Engineer: The site on this putative pre-16S rRNA nuclease from the PVC group mixes exposed hydrophobic side chains with charges of both signs. A binder has to cover the former without stranding the latter.

The target is: MSRVLGVDYGERRLGFALSDEAQIIALPLGVIVVDHPRQARLAVERLIREKQVGRVVLGMPLNLNGTRGPAAAAVEHFMEQLRTTSNVPLETWDERLSSQAAERVLIAAGTRRAKRKTLTNQLAAQIMLQSYLDARQARGQNQDAWA

The starting minibinder is: NEEEELTFLTLAVFLQQIIIAIKDDPDGDKIFLKRLKRLLKIGYGDVADIEKEIFKALKEVRKYNDEDTSIKKAVKKLKKLMPKAKIKKKRQ

Predicted structure:
Amino acid sequence: MSRVLGVDYGERRLGFALSDEAQIIALPLGVIVVDHPRQARLAVERLIREKQVGRVVLGMPLNLNGTRGPAAAAVEHFMEQLRTTSNVPLETWDERLSSQAAERVLIAAGTRRAKRKTLTNQLAAQIMLQSYLDARQARGQNQDAWA
Amino acid sequence: NEEEELTFLTLAVFLQQIIIAIKDDPDGDKIFLKRLKRLLKIGYGDVADIEKEIFKALKEVRKYNDEDTSIKKAVKKLKKLMPKAKIKKKRQ
């Protein structure tokens, strides 16, 4: 079966979101703390197997002006490493505003400052993945929708 | 507990995204209502209270031109009507 796994890749934390089986909604899945990129790769590989993932979408943390910085390069390197051990499609998706959008929700919800860092990573993955699913849904409607 | 807090925050994110989409495309609410129906169908959240508050928030969006104001008010309403929303304060 085909679920989409969304990954908010970071230096020491990865946030995860998972689509439902119909690929309509993105739900938060969790956060892990890693000391080494190998741990991140193994976690993704485990989730692919355990959640029957058919595609992985990595958030691309471009600078707000659209340029690539060290964070974007790290995601690209991680994706290349993951590609050597995974046989599902991998792609990137723009996440420049996902952290800001996650913070907006947490502040509006009155979430305690101490919890915001971890929750931001997880909600950012959800927001990024939902944006991906929405864009994919729009393409499907144009091609196969109710005509 | 953590699951209940995450459920509230997940719904708050969903509500934010619907508000943004509606302001960008007044005729685009069909697609986002499909997402709401799917979320409710898979049993994510307290269906009765959450469904009602999402629809109230969508109605409220049409009153306000400012996106941040709409989101803030919608999330505050969701928080007030989910008595278990205080679960978002649970420790990790």
């Amino acid at each position: 079966m085909s679920r989409v796994l969304g990954v908010d890749y970071g230096e020491r934390r990865l946030g995860f979101a998972l689509s439902d089986e119909a690929q309509i909604i993105a739900l938060p899945l969790g956060v892990i703390v890693v000391d080494h990129p190998r741990q991140a790769r193994l976690a993704v590989e485990r989730l692919i197997r355990e959640k029957q993932v058919g595609r992985v979408v990595l958030g691309m943390p471009l600078n707000l002006n659209g340029t690539r910085g060290p964070a974007a390069a790290a995601v690209e390197h991680f994706m290349e490493q993951l590609r050597t051990t995974s046989n599902v499609p991998l792609e990137t998706w723009d996440e420049r505003l996902s952290s800001q959008a996650a913070e907006r929700v947490l502040i509006a919800a009155g979430t305690r400052r101490a919890k915001r860092k971890t929750l931001t990573n997880q909600l950012a993955a959800q927001i990024m993945l939902q944006s991906y699913l929405d864009a994919r849904q729009a393409r499907g409607q144009n091609q196969d929708a109710w005509a | 507990n953590e699951e209940e807090e995450l459920t509230f925050l997940t719904l708050a994110v969903f509500l934010q995204q619907i508000i943004i989409a509606i302001k960008d495309d007044p005729d685009g609410d069909k697609i986002f209502l499909k997402r709401l129906k799917r979320l409710l169908k898979i049993g994510y959240g307290d269906v009765a209270d959450i469904e009602k508050e999402i629809f109230k928030a969508l109605k409220e969006v049409r009153k306000y031109n400012d996106e941040d104001t709409s989101i803030k008010k919608a999330v505050k309403k969701l928080k007030k009507l989910m008595p278990k929303a205080k679960i978002k304060k649970k420790r990790q």

Analyst: All structures here are computed, and every effect on binding comes from a calculation, not an experiment. The binder's first helix lies against target P28, V105 and L123, its second against I24 and I25, and its fourth against R104 and A109.

Engineer: Determine whether binding rises after binder substitutions T10A/A12L.

Analyst: No, predicted binding falls sharply. T10 sat against target P28 and hydrogen-bonded to Q126 through the backbone, while A12 grazed V105. The variant has no reliable placement, so neither substitution can be singled out.

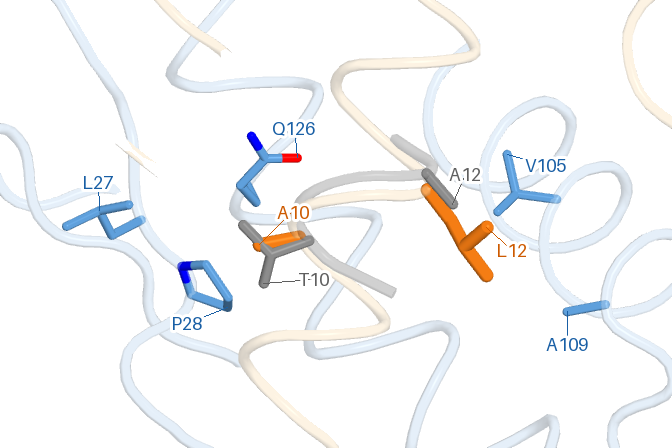
T10A/A12L near target P28, V105 and Q126, with old side chains gray, new ones orange and target residues blue. In every panel, a dashed line is a polar contact in that particular model; the text follows the consensus of the predictions, so the two can differ.

Engineer: Does binding get worse or better with E5L/F14Y?

Analyst: Worse, the prediction says. Y14 gains hydrogen bonds to target Q130 and the A26 backbone, but L5 gives up the salt bridge to K115, and binder V13 leaves L123. Those losses may outweigh the new bonds.

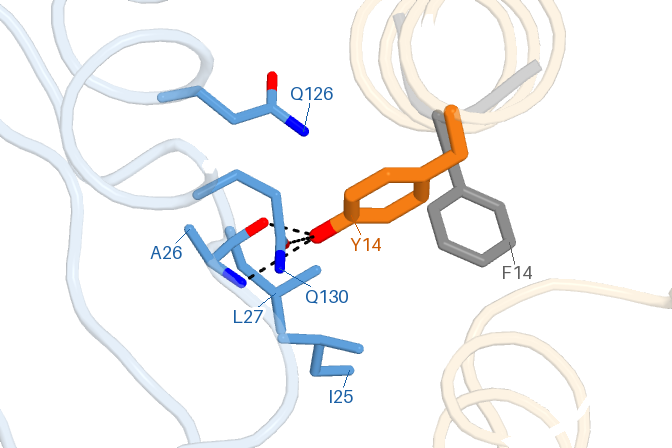
F14Y near target I25, A26 and Q130.

Engineer: In which direction does K30T/I71L/V75N push binding?

Analyst: Steeply downward in the model, with no dependable pose. K30 had no steady contact, I71 rested on target R104, and V75 covered A108 and A109. Polar asparagine may suit those methyl groups poorly.

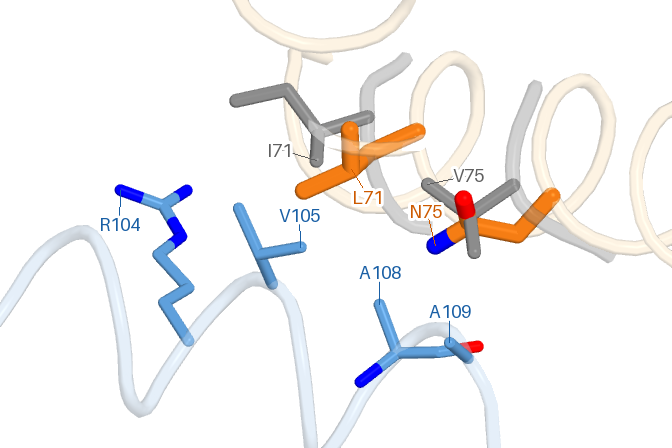
V75N/I71L near target R104, A108 and A109.

Engineer: Label F8L/L39A as gain, loss or neutral.

Analyst: A large predicted loss, leaving the placement uncertain. F8 lay against target A109 and L39 against I25. Both side chains shrink, plausibly burying less hydrophobic surface.

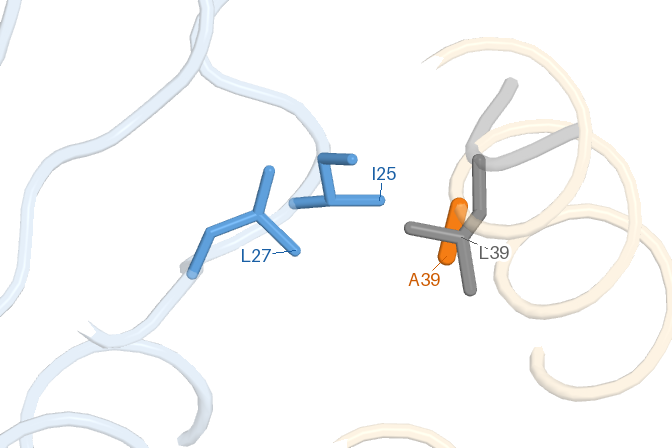
L39A near target I25 and L27.

Engineer: Does binding rise after T10A/V75N?

Analyst: No, it is predicted to drop steeply, again without a trustworthy pose. The positions facing target P28 and A109 change together, and both substitutions have appeared only in combinations, so the cause stays open.

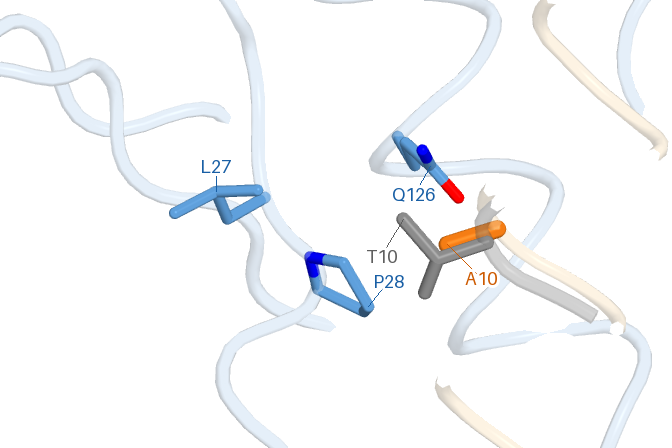
T10A near target L27, P28 and Q126.

Engineer: Is A12L/I31K/L39A worse or better?

Analyst: Much worse, most likely, and the model finds no convincing arrangement. I31 had no steady target contact. Leucine could crowd target V105, while alanine could leave I25 less covered.

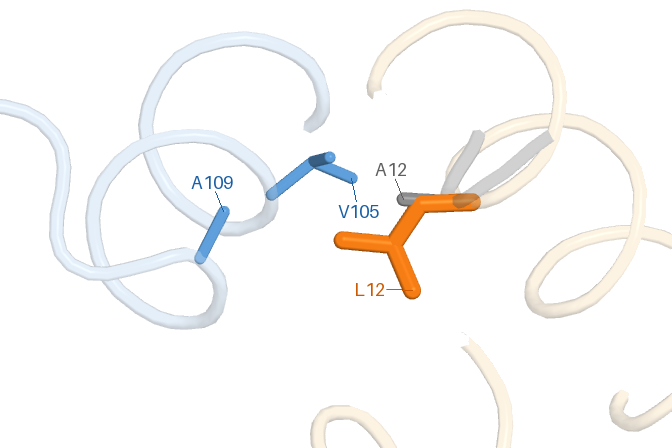
A12L near target V105 and A109.

Engineer: Which way does L9A/K76E/K79Q push binding?

Analyst: Far downward, as computed, with the pose unresolved. L9 nestled among target L106, L119 and L123, a pocket alanine probably cannot fill. But K76 also brushed A108, and K79 hydrogen-bonded to the A109 backbone, so L9A is only a suspect.

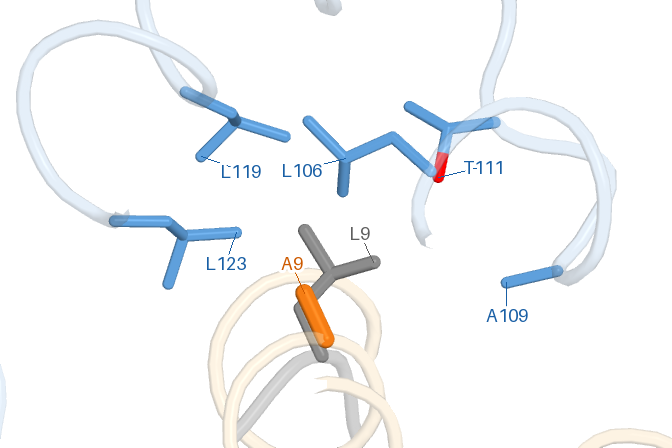
L9A near target L106, L119 and L123.

Engineer: Is L36I/A74G a gain, a loss or neutral?

Analyst: A predicted gain, and it becomes the best design so far. Neither position steadily touches the target, before or after. Binder T10 gains a hydrogen bond to target Q126 and leaves P28. The helices may settle differently, but the contacts do not explain the gain.

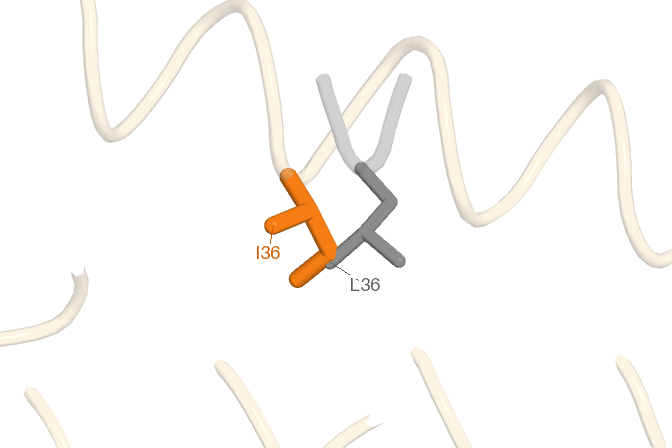
L36I, with no target residue close enough to be drawn.

Engineer: Building on that, determine whether binding rises after E5R/V13A/K34R.

Analyst: No, it falls in the prediction. R5 replaces the salt bridge with a like charge beside target K115. V13 touched V105, L123, Q126 and I127, whereas alanine reaches only I127, and R34 loosens the contact with I24. Repulsion and lost packing could both contribute.

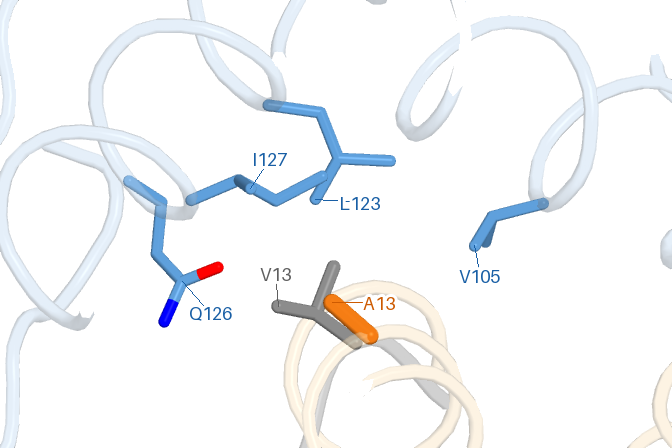
V13A near target V105, L123, Q126 and I127.

Engineer: Does binding get worse or better with L6R/Q17V/L39F?

Analyst: Far worse by prediction, with no credible pose. L6 covered target P28, Q17 hydrogen-bonded to D134, and L39 met I25. Arginine brings charge to a nonpolar spot, valine cannot make that bond, and phenylalanine adds bulk; any could matter.

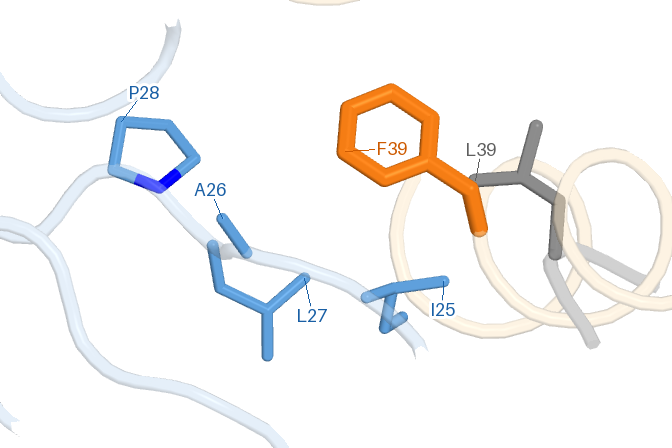
L39F near target I25, L27 and P28.

Engineer: In which direction does F14H/R38A/K76R move binding?

Analyst: Sharply downward in the model. H14 keeps target I25 and adds a hydrogen bond to the A26 backbone, while R76 loses a glancing contact with A108. A38 still touches I24 and I25 but forfeits the salt bridge to D20, a plausible cost.

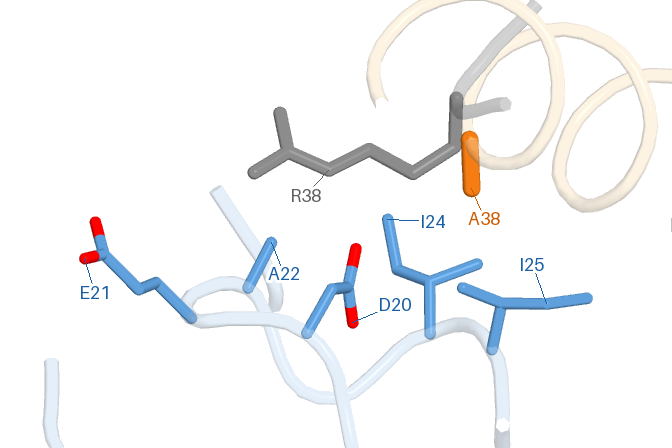
R38A near target D20, I24 and I25.

Engineer: Label F8I/R35S/R38N as gain, loss or neutral.

Analyst: A heavy computed loss, with no reliable placement. R35 and R38 paired with target D134 and D20 while lying against I25. Short, neutral replacements probably do neither job as well, though the ring against A109 disappears too.

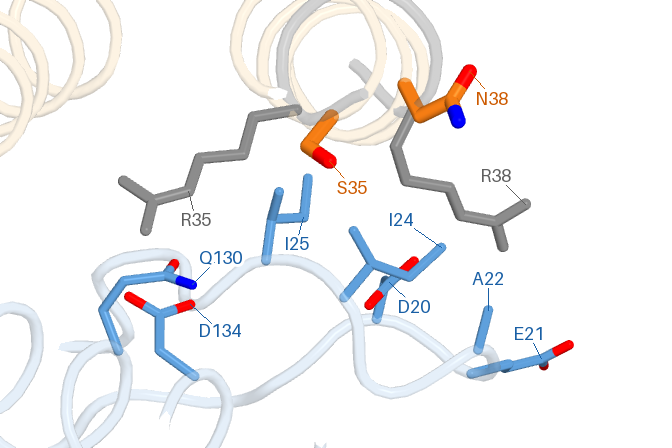
R38N/R35S laid onto the earlier design's pose, near target D20, I25 and D134.

Engineer: Does binding rise after F8Y/I71L?

Analyst: Yes, predicted binding rises, making this the best design so far. Y8 keeps the packing on target A109 and adds a hydrogen bond to its backbone. I71 only skimmed R104 and A108, whereas L71 settles against V105 and A108. Either could help, despite binder E67 losing its salt bridge to R104. So I71L alone probably does not explain the earlier K30T/I71L/V75N loss.

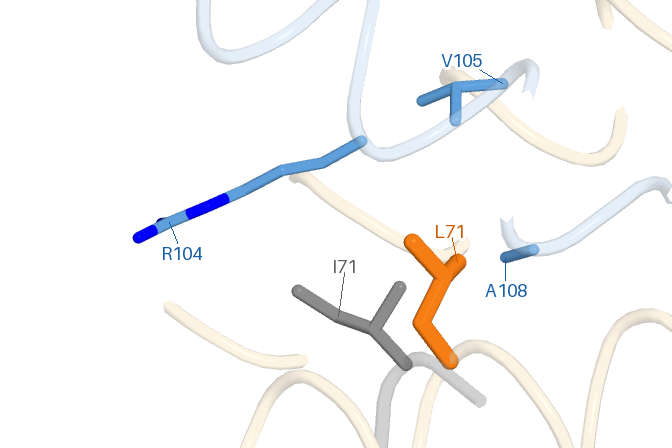
I71L near target R104, V105 and A108.

Engineer: With those carried forward, is A12L/L81I worse or better?

Analyst: Much worse, the model suggests. Position 81 stays off the interface. L12 now presses on target V105 and A109, but binder Y8 loses A109 and V13 loses L123. Leucine seems to displace its neighbors, which fits the losses in every variant containing A12L.

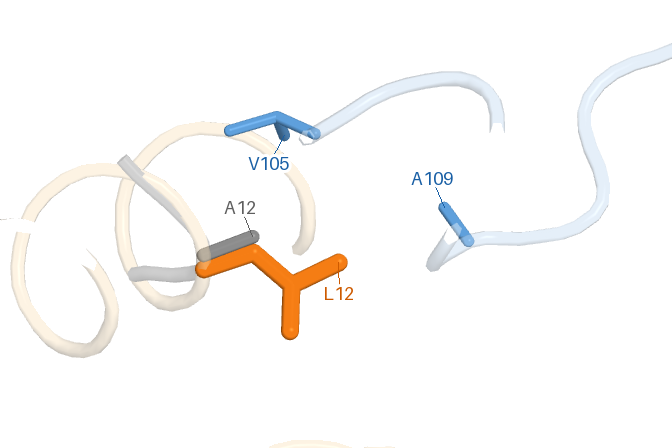
A12L near target V105 and A109.

Engineer: Which way does E5Q/F14L/L71M push binding?

Analyst: Strongly downward, by prediction. L14 still meets target I25, and M71 still meets V105 and A108, though binder R38 slips off I25. Neutral Q5 loses K115. Every replacement of E5 accompanies a loss, suggesting its charge matters, although none comes alone.

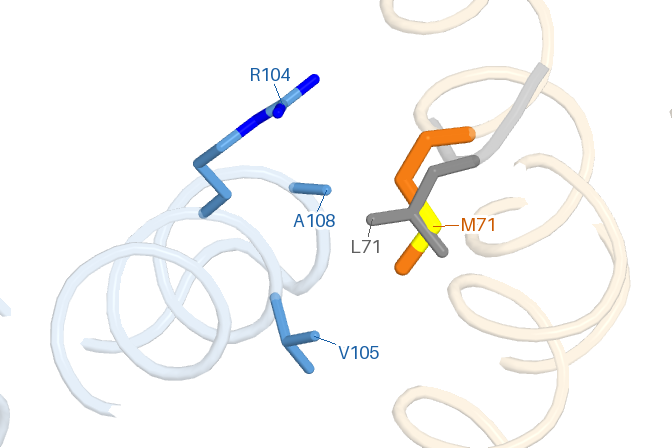
L71M near target R104, V105 and A108.

Engineer: Is T10A/I18F/G43K a gain, a loss or neutral?

Analyst: A computed gain, and the new best design so far. A10 packs against target P28 and bonds to Q126 through the backbone, which needs no threonine hydroxyl. Position 18 stays out of contact, and K43 brushes L27. Binder L39 shifts from I25 to L27, where I42 replaces Y44, and Y8 loses its hydrogen bond. This repacking may be what helps. The earlier T10A losses may reflect its partners, A12L and V75N, or the different background.

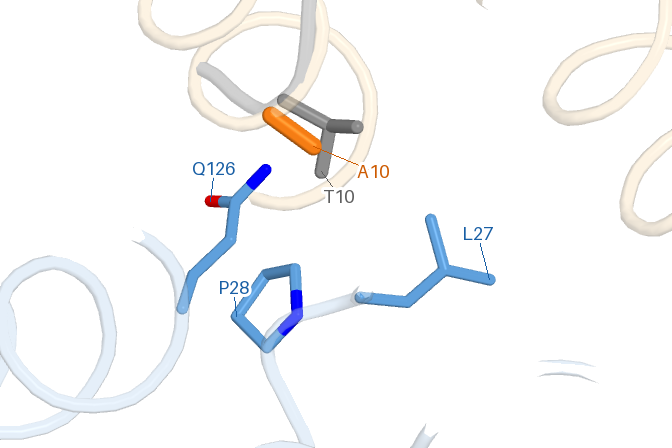
T10A near target L27, P28 and Q126.

Engineer: Determine whether binding rises after K41N/E67L.

Analyst: No, predicted binding stays about level, so neither is kept. Position 41 remains out of contact. E67, which has regained its salt bridge to target R104, becomes a leucine that packs against that arginine, as L71 now does too. Nonpolar contact may offset the lost charge pair.

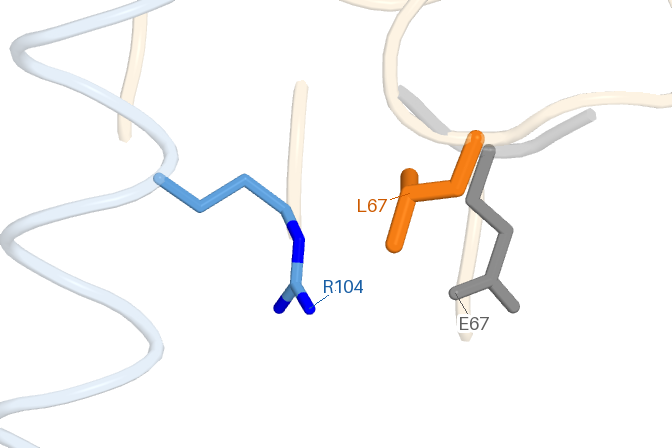
E67L near target R104.

Engineer: Which design is best overall?

Analyst: The one carrying F8Y/T10A/I18F/L36I/G43K/I71L/A74G. It is predicted to bind far better than the start, with a confidently modelled interface.

Its sequence is: NEEEELTYLALAVFLQQFIIAIKDDPDGDKIFLKRIKRLLKIKYGDVADIEKEIFKALKEVRKYNDEDTSLKKGVKKLKKLMPKAKIKKKRQ

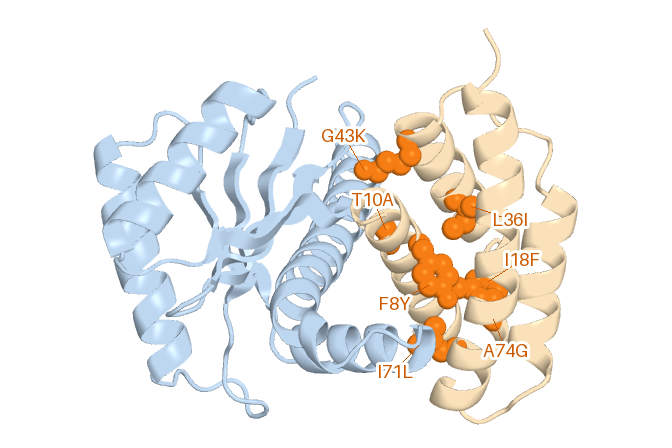
The final complex, with the target pale blue, the binder pale orange and side chains that differ from the start as orange spheres.

Engineer: What does this target want from a binder?

Analyst: The predictions favor a closely fitted hydrophobic center, though these inferences all rest on combined substitutions. On the first helix, binder L9 fills the pocket of target L106, L119 and L123, V13 covers V105 and I127, and L6 and A10 meet P28. Position 8 suits an aromatic ring against A109, and position 12 a small side chain. Elsewhere, nonpolar F14 covers target I25, L39 and I42 cover L27, and L71 and V75 cover V105, A108 and A109.

Around that center, they favor complementary charges: binder E5 opposite target K115, and R35 and R38 opposite D134 and D20. Binder E67 and D68 face R104, though position 67 appears to tolerate leucine. They disfavor bulk at binder position 12, shrinking L9, V13 or L39, a polar residue at 75, and removing the charges at 5, 35 or 38, even when the variant gains a hydrogen bond elsewhere.